Student: A tyrosine on one of the target's strands offers both a ring and a hydroxyl to a binder. It belongs to an Mce-associated membrane protein from Nocardiaceae.

The target sequence is: MAAGVLGVKAFSDWQTTEAAAARDVAILDAAAQMATNLVSLGHQSVDEDLEKISDGTTGPIHDQLSASVLGFVDVLNEGQVESTGEVKSAGIVDSTDDHATVLAAVTSTVKNTEAPDGEIRVYRMKMTLDLVEGRWLVSNVEFVA

The starting 80-residue minibinder is: SEEEREELIEEIVEEVFEEYEEENGPVSDEEFALSPAPQSLKPEIEEYGLDLSEVIEVIMRRSGSKDPHFHLALILALAQ

Backbone model:
């Protein structure tokens, strides 16, 4: 093997590693943003909150979120809910060039009429993401035990 | 009738809840709502032509919870 051939292979391997790392960062950023949005809800901002969630989704859950809220607004208003979320951990279970599965743990500080000073709740989620026109969008969310 | 439909929904939810408890031991309605178990309702919703909002309302009422994250989780679990 000529020295030039070995140099081209080493450079190519480096580029592949950098691309995979950049992909993983993009996946985790999209998943973390969605996890945060799903647990950051306020009764005076529900339309904006749902729009942020919907904008980061694709597939059947996007269609469902765009079409109907199914009494969701009433639940927020009755409890005067204000919830602020933070991702505690997230990890890629598997990924390809255009699909990914992420597990995330998030906490939320939830204020409502029953807990006006706030109450910490922990949620765990499994998210599936697809690459759509250069953006990683969430195609499925499951809350898990 | 509306009353008959609500009773059917309550029965179906109770059956799925009981099956989950048989496999996992005693759980609260809140733990049930956050588990994978509500996804088992999807075939029943389709078979009986049930209204998704009515199903979610029954589950929320059983739990006694006003947690909007439970409501959102149910919407997402029951989406295709």
């Amino acid at each position: 093997m000529a020295a030039g051939v070995l140099g081209v292979k080493a450079f190519s391997d480096w580029q592949t590693t950098e691309a995979a790392a950049a992909r993983d960062v993009a996946i985790l950023d999209a998943a973390a943003q969605m996890a945060t949005n799903l647990v950051s809800l306020g009764h005076q901002s529900v339309d904006e909150d749902l729009e942020k969630i919907s904008d980061g989704t694709t597939g059947p859950i996007h269609d469902q979120l765009s079409a109907s809220v199914l009494g969701f607004v009433d639940v927020l208003n009755e409890g005067q809910v204000e919830s602020t979320g933070e991702v505690k951990s997230a990890g890629i279970v598997d990924s390809t060039d255009d699909h990914a599965t992420v597990l995330a743990a998030v906490t939320s500080t939830v204020k409502n009429t029953e807990a006006p000073d706030g109450e910490i709740r922990v949620y765990r989620m499994k998210m599936t993401l697809d690459l759509v026109e250069g953006r990683w969008l969430v195609s499925n969310v499951e809350f898990v035990a | 009738s509306e009353e008959e439909r609500e009773e059917l929904i309550e029965e179906i939810v109770e059956e799925v809840f009981e099956e989950y408890e048989e496999e996992n031991g005693p759980v609260s309605d809140e733990e049930f709502a956050l588990s994978p178990a509500p996804q088992s309702l999807k075939p029943e919703i389709e078979e009986y032509g049930l209204d998704l909002s009515e199903v979610i309302e029954v589950i929320m009422r059983r739990s006694g919870s006003k947690d909007p994250h439970f409501h959102l989780a149910l919407i997402l679990a029951l989406a295709q």

How do they meet?

Tutor: Mainly through binder helix 5, whose H69 hydrogen-bonds to that tyrosine, Y123. All structures and binding changes here are computed predictions, not measurements.

Student: Does the binder improve with L to Y at positions 34 and 76, L to A at 72, and A to T at 79?

Tutor: No, it is predicted to do far worse, with no reliable placement. In the parent, helix 5's L72 rests against target L38 and F72, and its L76 against I61 and V141. Shrinking one leucine and enlarging the other may spoil that fit, though the four mutations aren't separated.

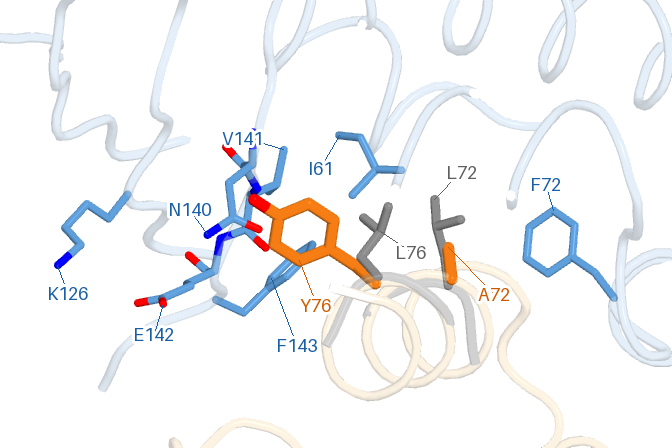
L to A at 72 and L to Y at 76 on the parent's pose, with old side chains gray, new ones orange, and target residues, including I61, F72 and V141, blue. These views use one predicted model apiece and draw its polar contacts as dashes; only those that persist from model to model count as bonds in the text.

Student: What is the impact of L to V at position 52 and I to L at 75?

Tutor: Predicted binding is essentially unaffected, so the parent stays. Position 52, in helix 4, grazes target Q64 either way. L75 packs more closely on Q64 and binder H71 trades contacts, for no evident net gain.

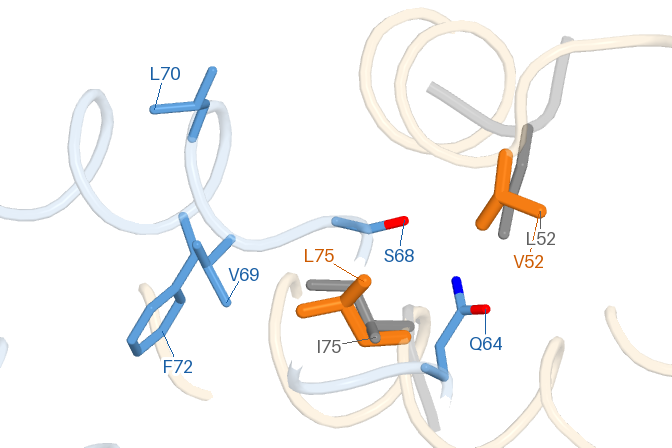
I to L at 75 and L to V at 52, with target Q64, S68 and V69.

Student: Would Q to R at position 39, K to T at 66, P to V at 68, and Q to F at 80 be preferred?

Tutor: No, the parent is expected to bind far better, and this design has no dependable pose. Of the replaced residues, only P68 in helix 5 packs firmly, against target L41, L76 and V81. Losing its rigid ring is one possible cause.

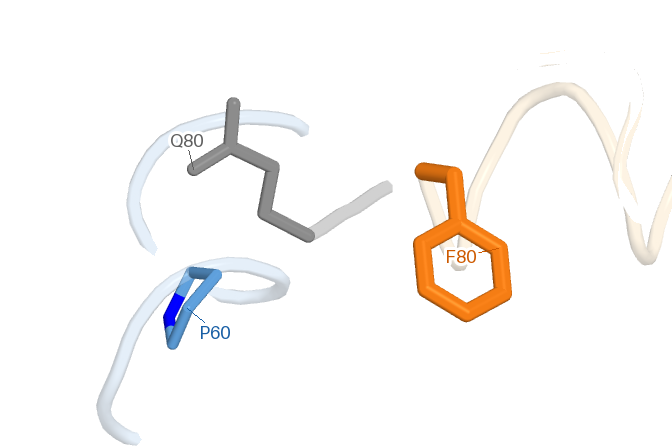
Q to F at 80 on the parent's pose, with target P60.

Student: Would H to V at position 71 and I to D at 75 raise or lower predicted binding?

Tutor: They are expected to lower it, and the docking becomes uncertain. Binder H71 lies against target G71, F72 and V75 and hydrogen-bonds to the L70 backbone. Valine's side chain cannot make that bond, while aspartate puts a charge near the target's nonpolar V69.

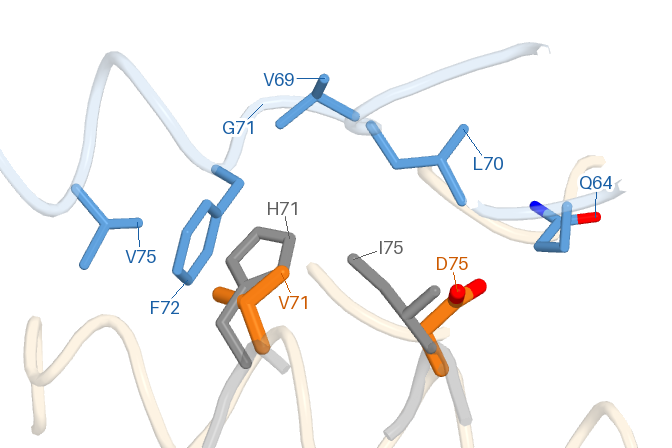
H to V at 71 and I to D at 75 on the parent's pose, with target V69, L70 and F72.

Student: Does Q to R at position 39, I to V at 56, D to Q at 67, and Q to M at 80 outperform the parent?

Tutor: No, it underperforms badly in the prediction, without a convincing pose. The binder's loop residue D67 forms a salt bridge with target R121 and a hydrogen bond to Y123. Removing its charge may matter, since the other three positions make little or no contact.

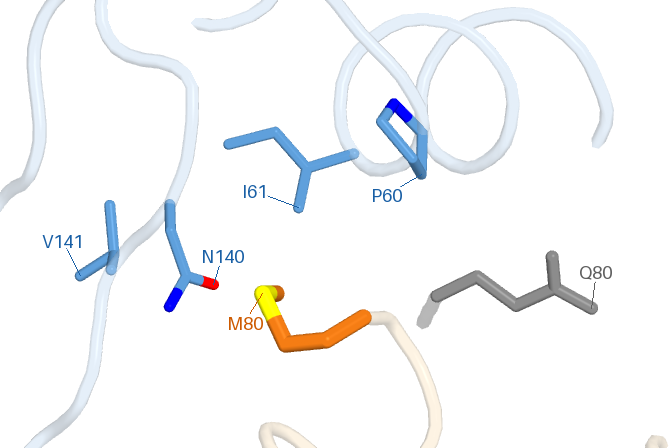
Q to M at 80 on the parent's pose, with target P60, I61 and N140.

Student: What do S to E at position 53 and K to E at 66 do?

Tutor: Modelled binding stays about level, and neither is kept. Position 53 trades packing on target L70 for glancing contact with S68 and G71. E66 sits near the target's like-charged E114, which seems tolerated.

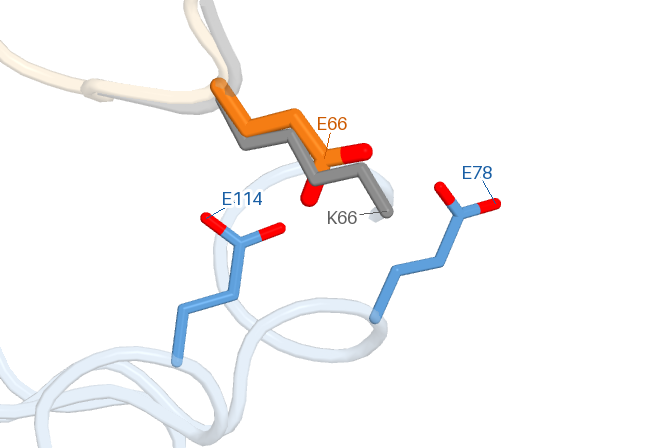
K to E at 66, with target E78 and E114.

Student: Would K to P at position 66, H to R at 71, L to M at 72, and I to F at 75 be preferred?

Tutor: Yes, this design is predicted to bind far better and becomes the parent. Where I75 only brushes the target, F75 packs against I61, Q64, L65 and S68, suggesting that the ring fills unused space. P66 meets target E78, R71 stays against G71 and F72, and M72 keeps leucine's partners. The hydrogen bonds from binder 71 to target L70 and from binder D67 to Y123 disappear. F75 is a tempting explanation, but no mutation is isolated.

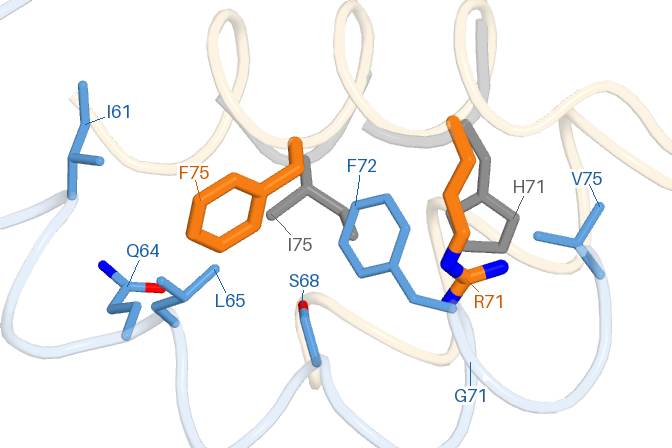
H to R at 71 and I to F at 75, with target I61, Q64, L65, S68 and F72.

Student: Would L to Y at position 52 and L to V at 76 raise or lower modelled binding?

Tutor: Lower it sharply, by prediction, leaving no trustworthy pose. In the new parent, binder L76 reaches target L38, I61, V141 and F143. Valine may be too short for that hydrophobic patch, and it favors helices less, though the bulky tyrosine could also contribute.

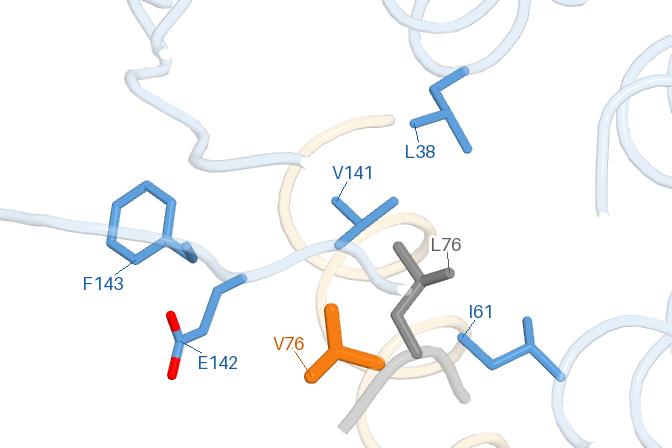
L to V at 76, with target L38, I61, V141 and F143.

Student: Does L to A at position 52, A to K at 73, F to K at 75, and L to H at 76 beat the parent?

Tutor: No, computed binding is far worse and the placement is unresolved. Binder A73 sits against target F143, and F75 and L76 also cover largely nonpolar surface. Burying charged or polar groups there is probably costly.

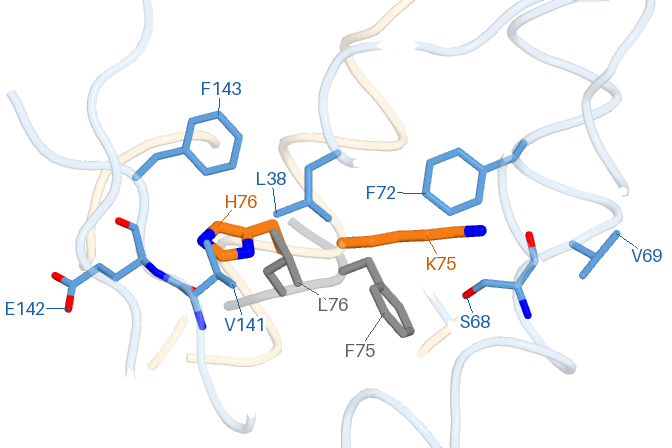
L to H at 76 and F to K at 75 on the parent's pose, with target L38, F72 and V141.

Student: What is the effect of P to S at position 68 and F to W at 75?

Tutor: Predicted binding falls steeply, and no clear pose emerges. Serine may lose proline's packing against target L76 and V81, while tryptophan may be too large for phenylalanine's space. Either could be responsible.

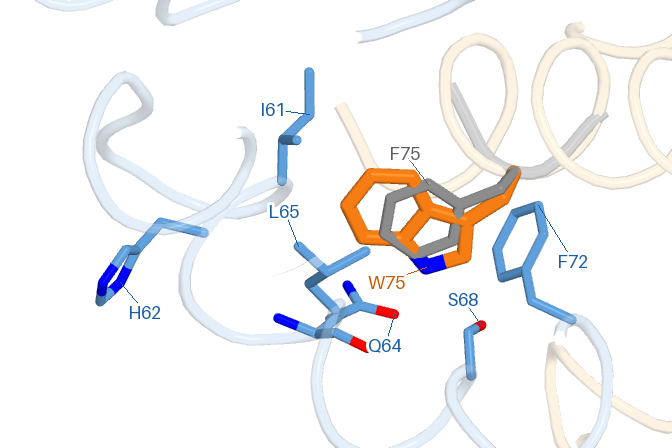
F to W at 75 on the parent's pose, with target I61, Q64, L65 and S68.

Student: Would P to E at position 68, A to M at 73, L to V at 76, and A to G at 79 be preferred?

Tutor: No, the parent is modelled to bind far better. M73 adds contact with target Y123, but V76 loses I61 and F143, E68 loses V81, and G79 loses the backbone hydrogen bond to Q64. The binder shifts, and its H69 gives up hydrogen bonds to target V39, S83 and Y123, which plausibly adds to the cost.

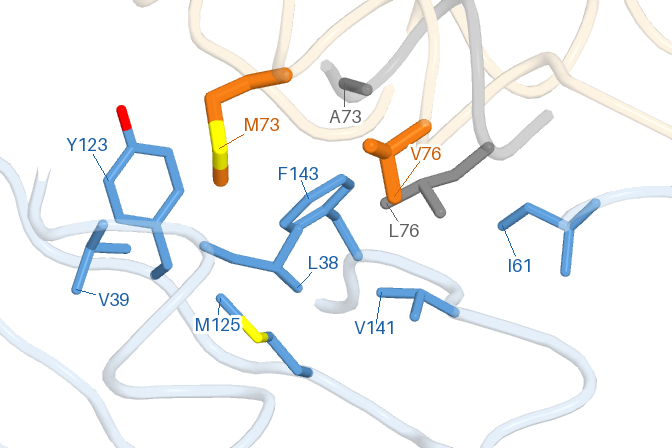
L to V at 76 and A to M at 73, with target L38, Y123, V141 and F143.

Student: Which way would D to P at position 67 and A to I at 79 move predicted binding?

Tutor: Far down, most likely, with the docking in doubt. Proline cannot keep the salt bridge to target R121, and isoleucine may crowd target Q64, where alanine fits closely.

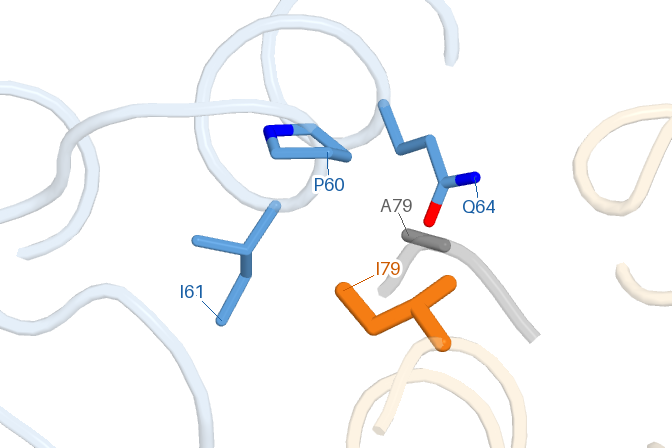
A to I at 79, with target P60, I61 and Q64.

Student: Does L to M at position 76 with A to H at 79 outperform the parent?

Tutor: No, it is predicted to fall far short. M76 keeps target I61 and V141 but loses L38 and F143. H79 still touches Q64, without the backbone hydrogen bond. Extra packing by binder P68 and M72 apparently doesn't compensate.

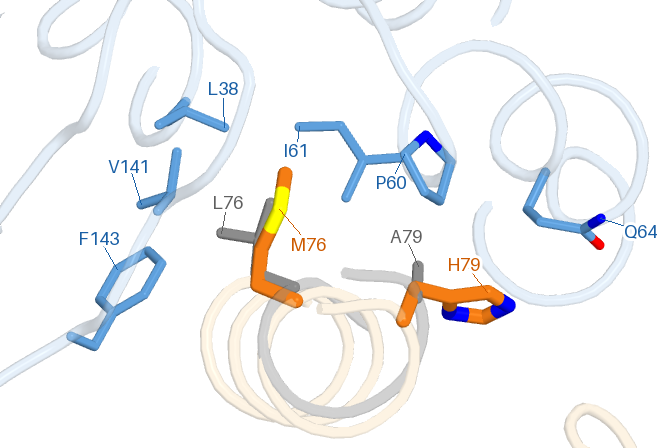
L to M at 76 and A to H at 79, with target L38, I61, Q64 and F143.

Student: What follows from L to A at position 52, D to Y at 67, F to Y at 75, and L to K at 76?

Tutor: Expected binding decreases greatly, and the design cannot be placed with confidence. It removes the charge facing target R121, adds a hydroxyl to a packed ring, and puts lysine at the hydrophobic patch. Any of these could hurt.

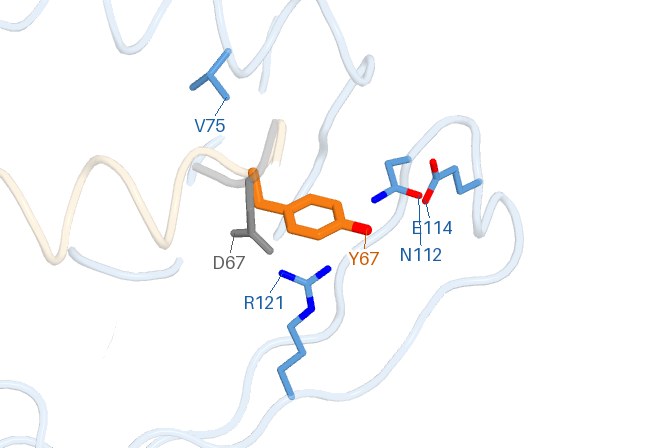
D to Y at 67 on the parent's pose, with target E114 and R121.

Student: Would L to F at position 34 and Q to E at 80 be preferred?

Tutor: Yes, predicted binding is better, and both carry forward. In a binder loop, L34 touches target F143, whereas F34 reaches Y123 as well. E80 stays against target N140 but loses glutamine's hydrogen bond. Aromatic packing seems the likelier benefit, though the two mutations come together.

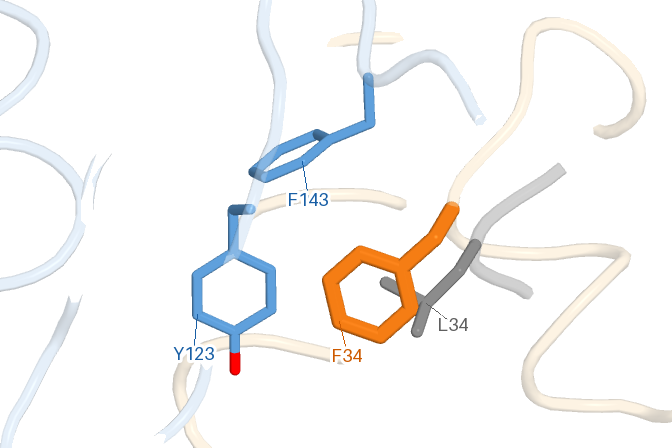
L to F at 34, with target Y123 and F143.

Student: Would P to N at position 36, H to Y at 69, R to T at 71, and F to Y at 75 raise or lower computed binding?

Tutor: Lower it greatly, the prediction says, with no settled pose. Tyrosine probably cannot reproduce H69's hydrogen bonds to target S83, Y123 and the V39 backbone. The other mutations also alter packed residues, including helix 3's P36 against target E142, so the cause is unclear.

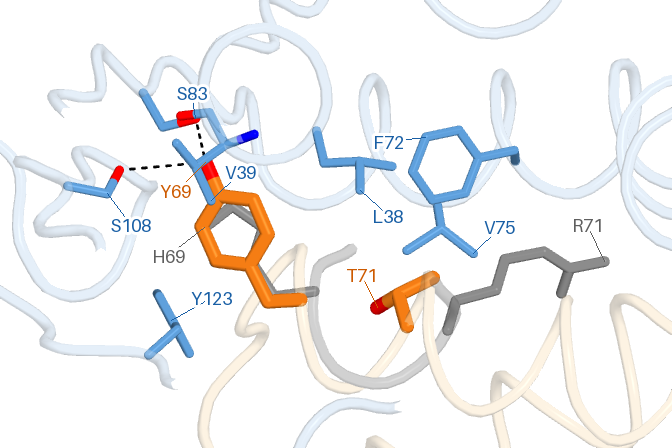
H to Y at 69 and R to T at 71 on the parent's pose, with target V39, F72, S83 and Y123.

Student: Which design is best overall?

Tutor: The one carrying F34, P66, R71, M72, F75 and E80, predicted to bind far better than the start: SEEEREELIEEIVEEVFEEYEEENGPVSDEEFAFSPAPQSLKPEIEEYGLDLSEVIEVIMRRSGSPDPHFRMALFLALAE

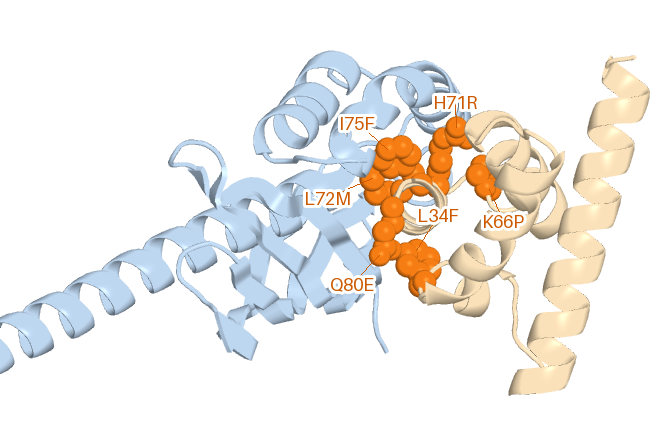
The final complex, with the target pale blue, the binder pale orange, and side chains that differ from the start as orange spheres.

Student: So what does this target want from a binder?

Tutor: The predictions favor a closely fitted hydrophobic face on helix 5: methionine or leucine at 72, phenylalanine at 75 against target I61 and L65, and leucine at 76 against L38, I61, V141 and F143, with small alanines at 73 and 79. Around it, they favor binder P68 for packing, H69 for hydrogen bonds, an acidic 67 facing target R121, and an aromatic 34 beside target Y123 and F143.

They disfavor designs that put charge at 73, 75 or 76, reshape binder L76, or enlarge F75 or A79. Because the mutations come in groups, each single-position preference remains an inference.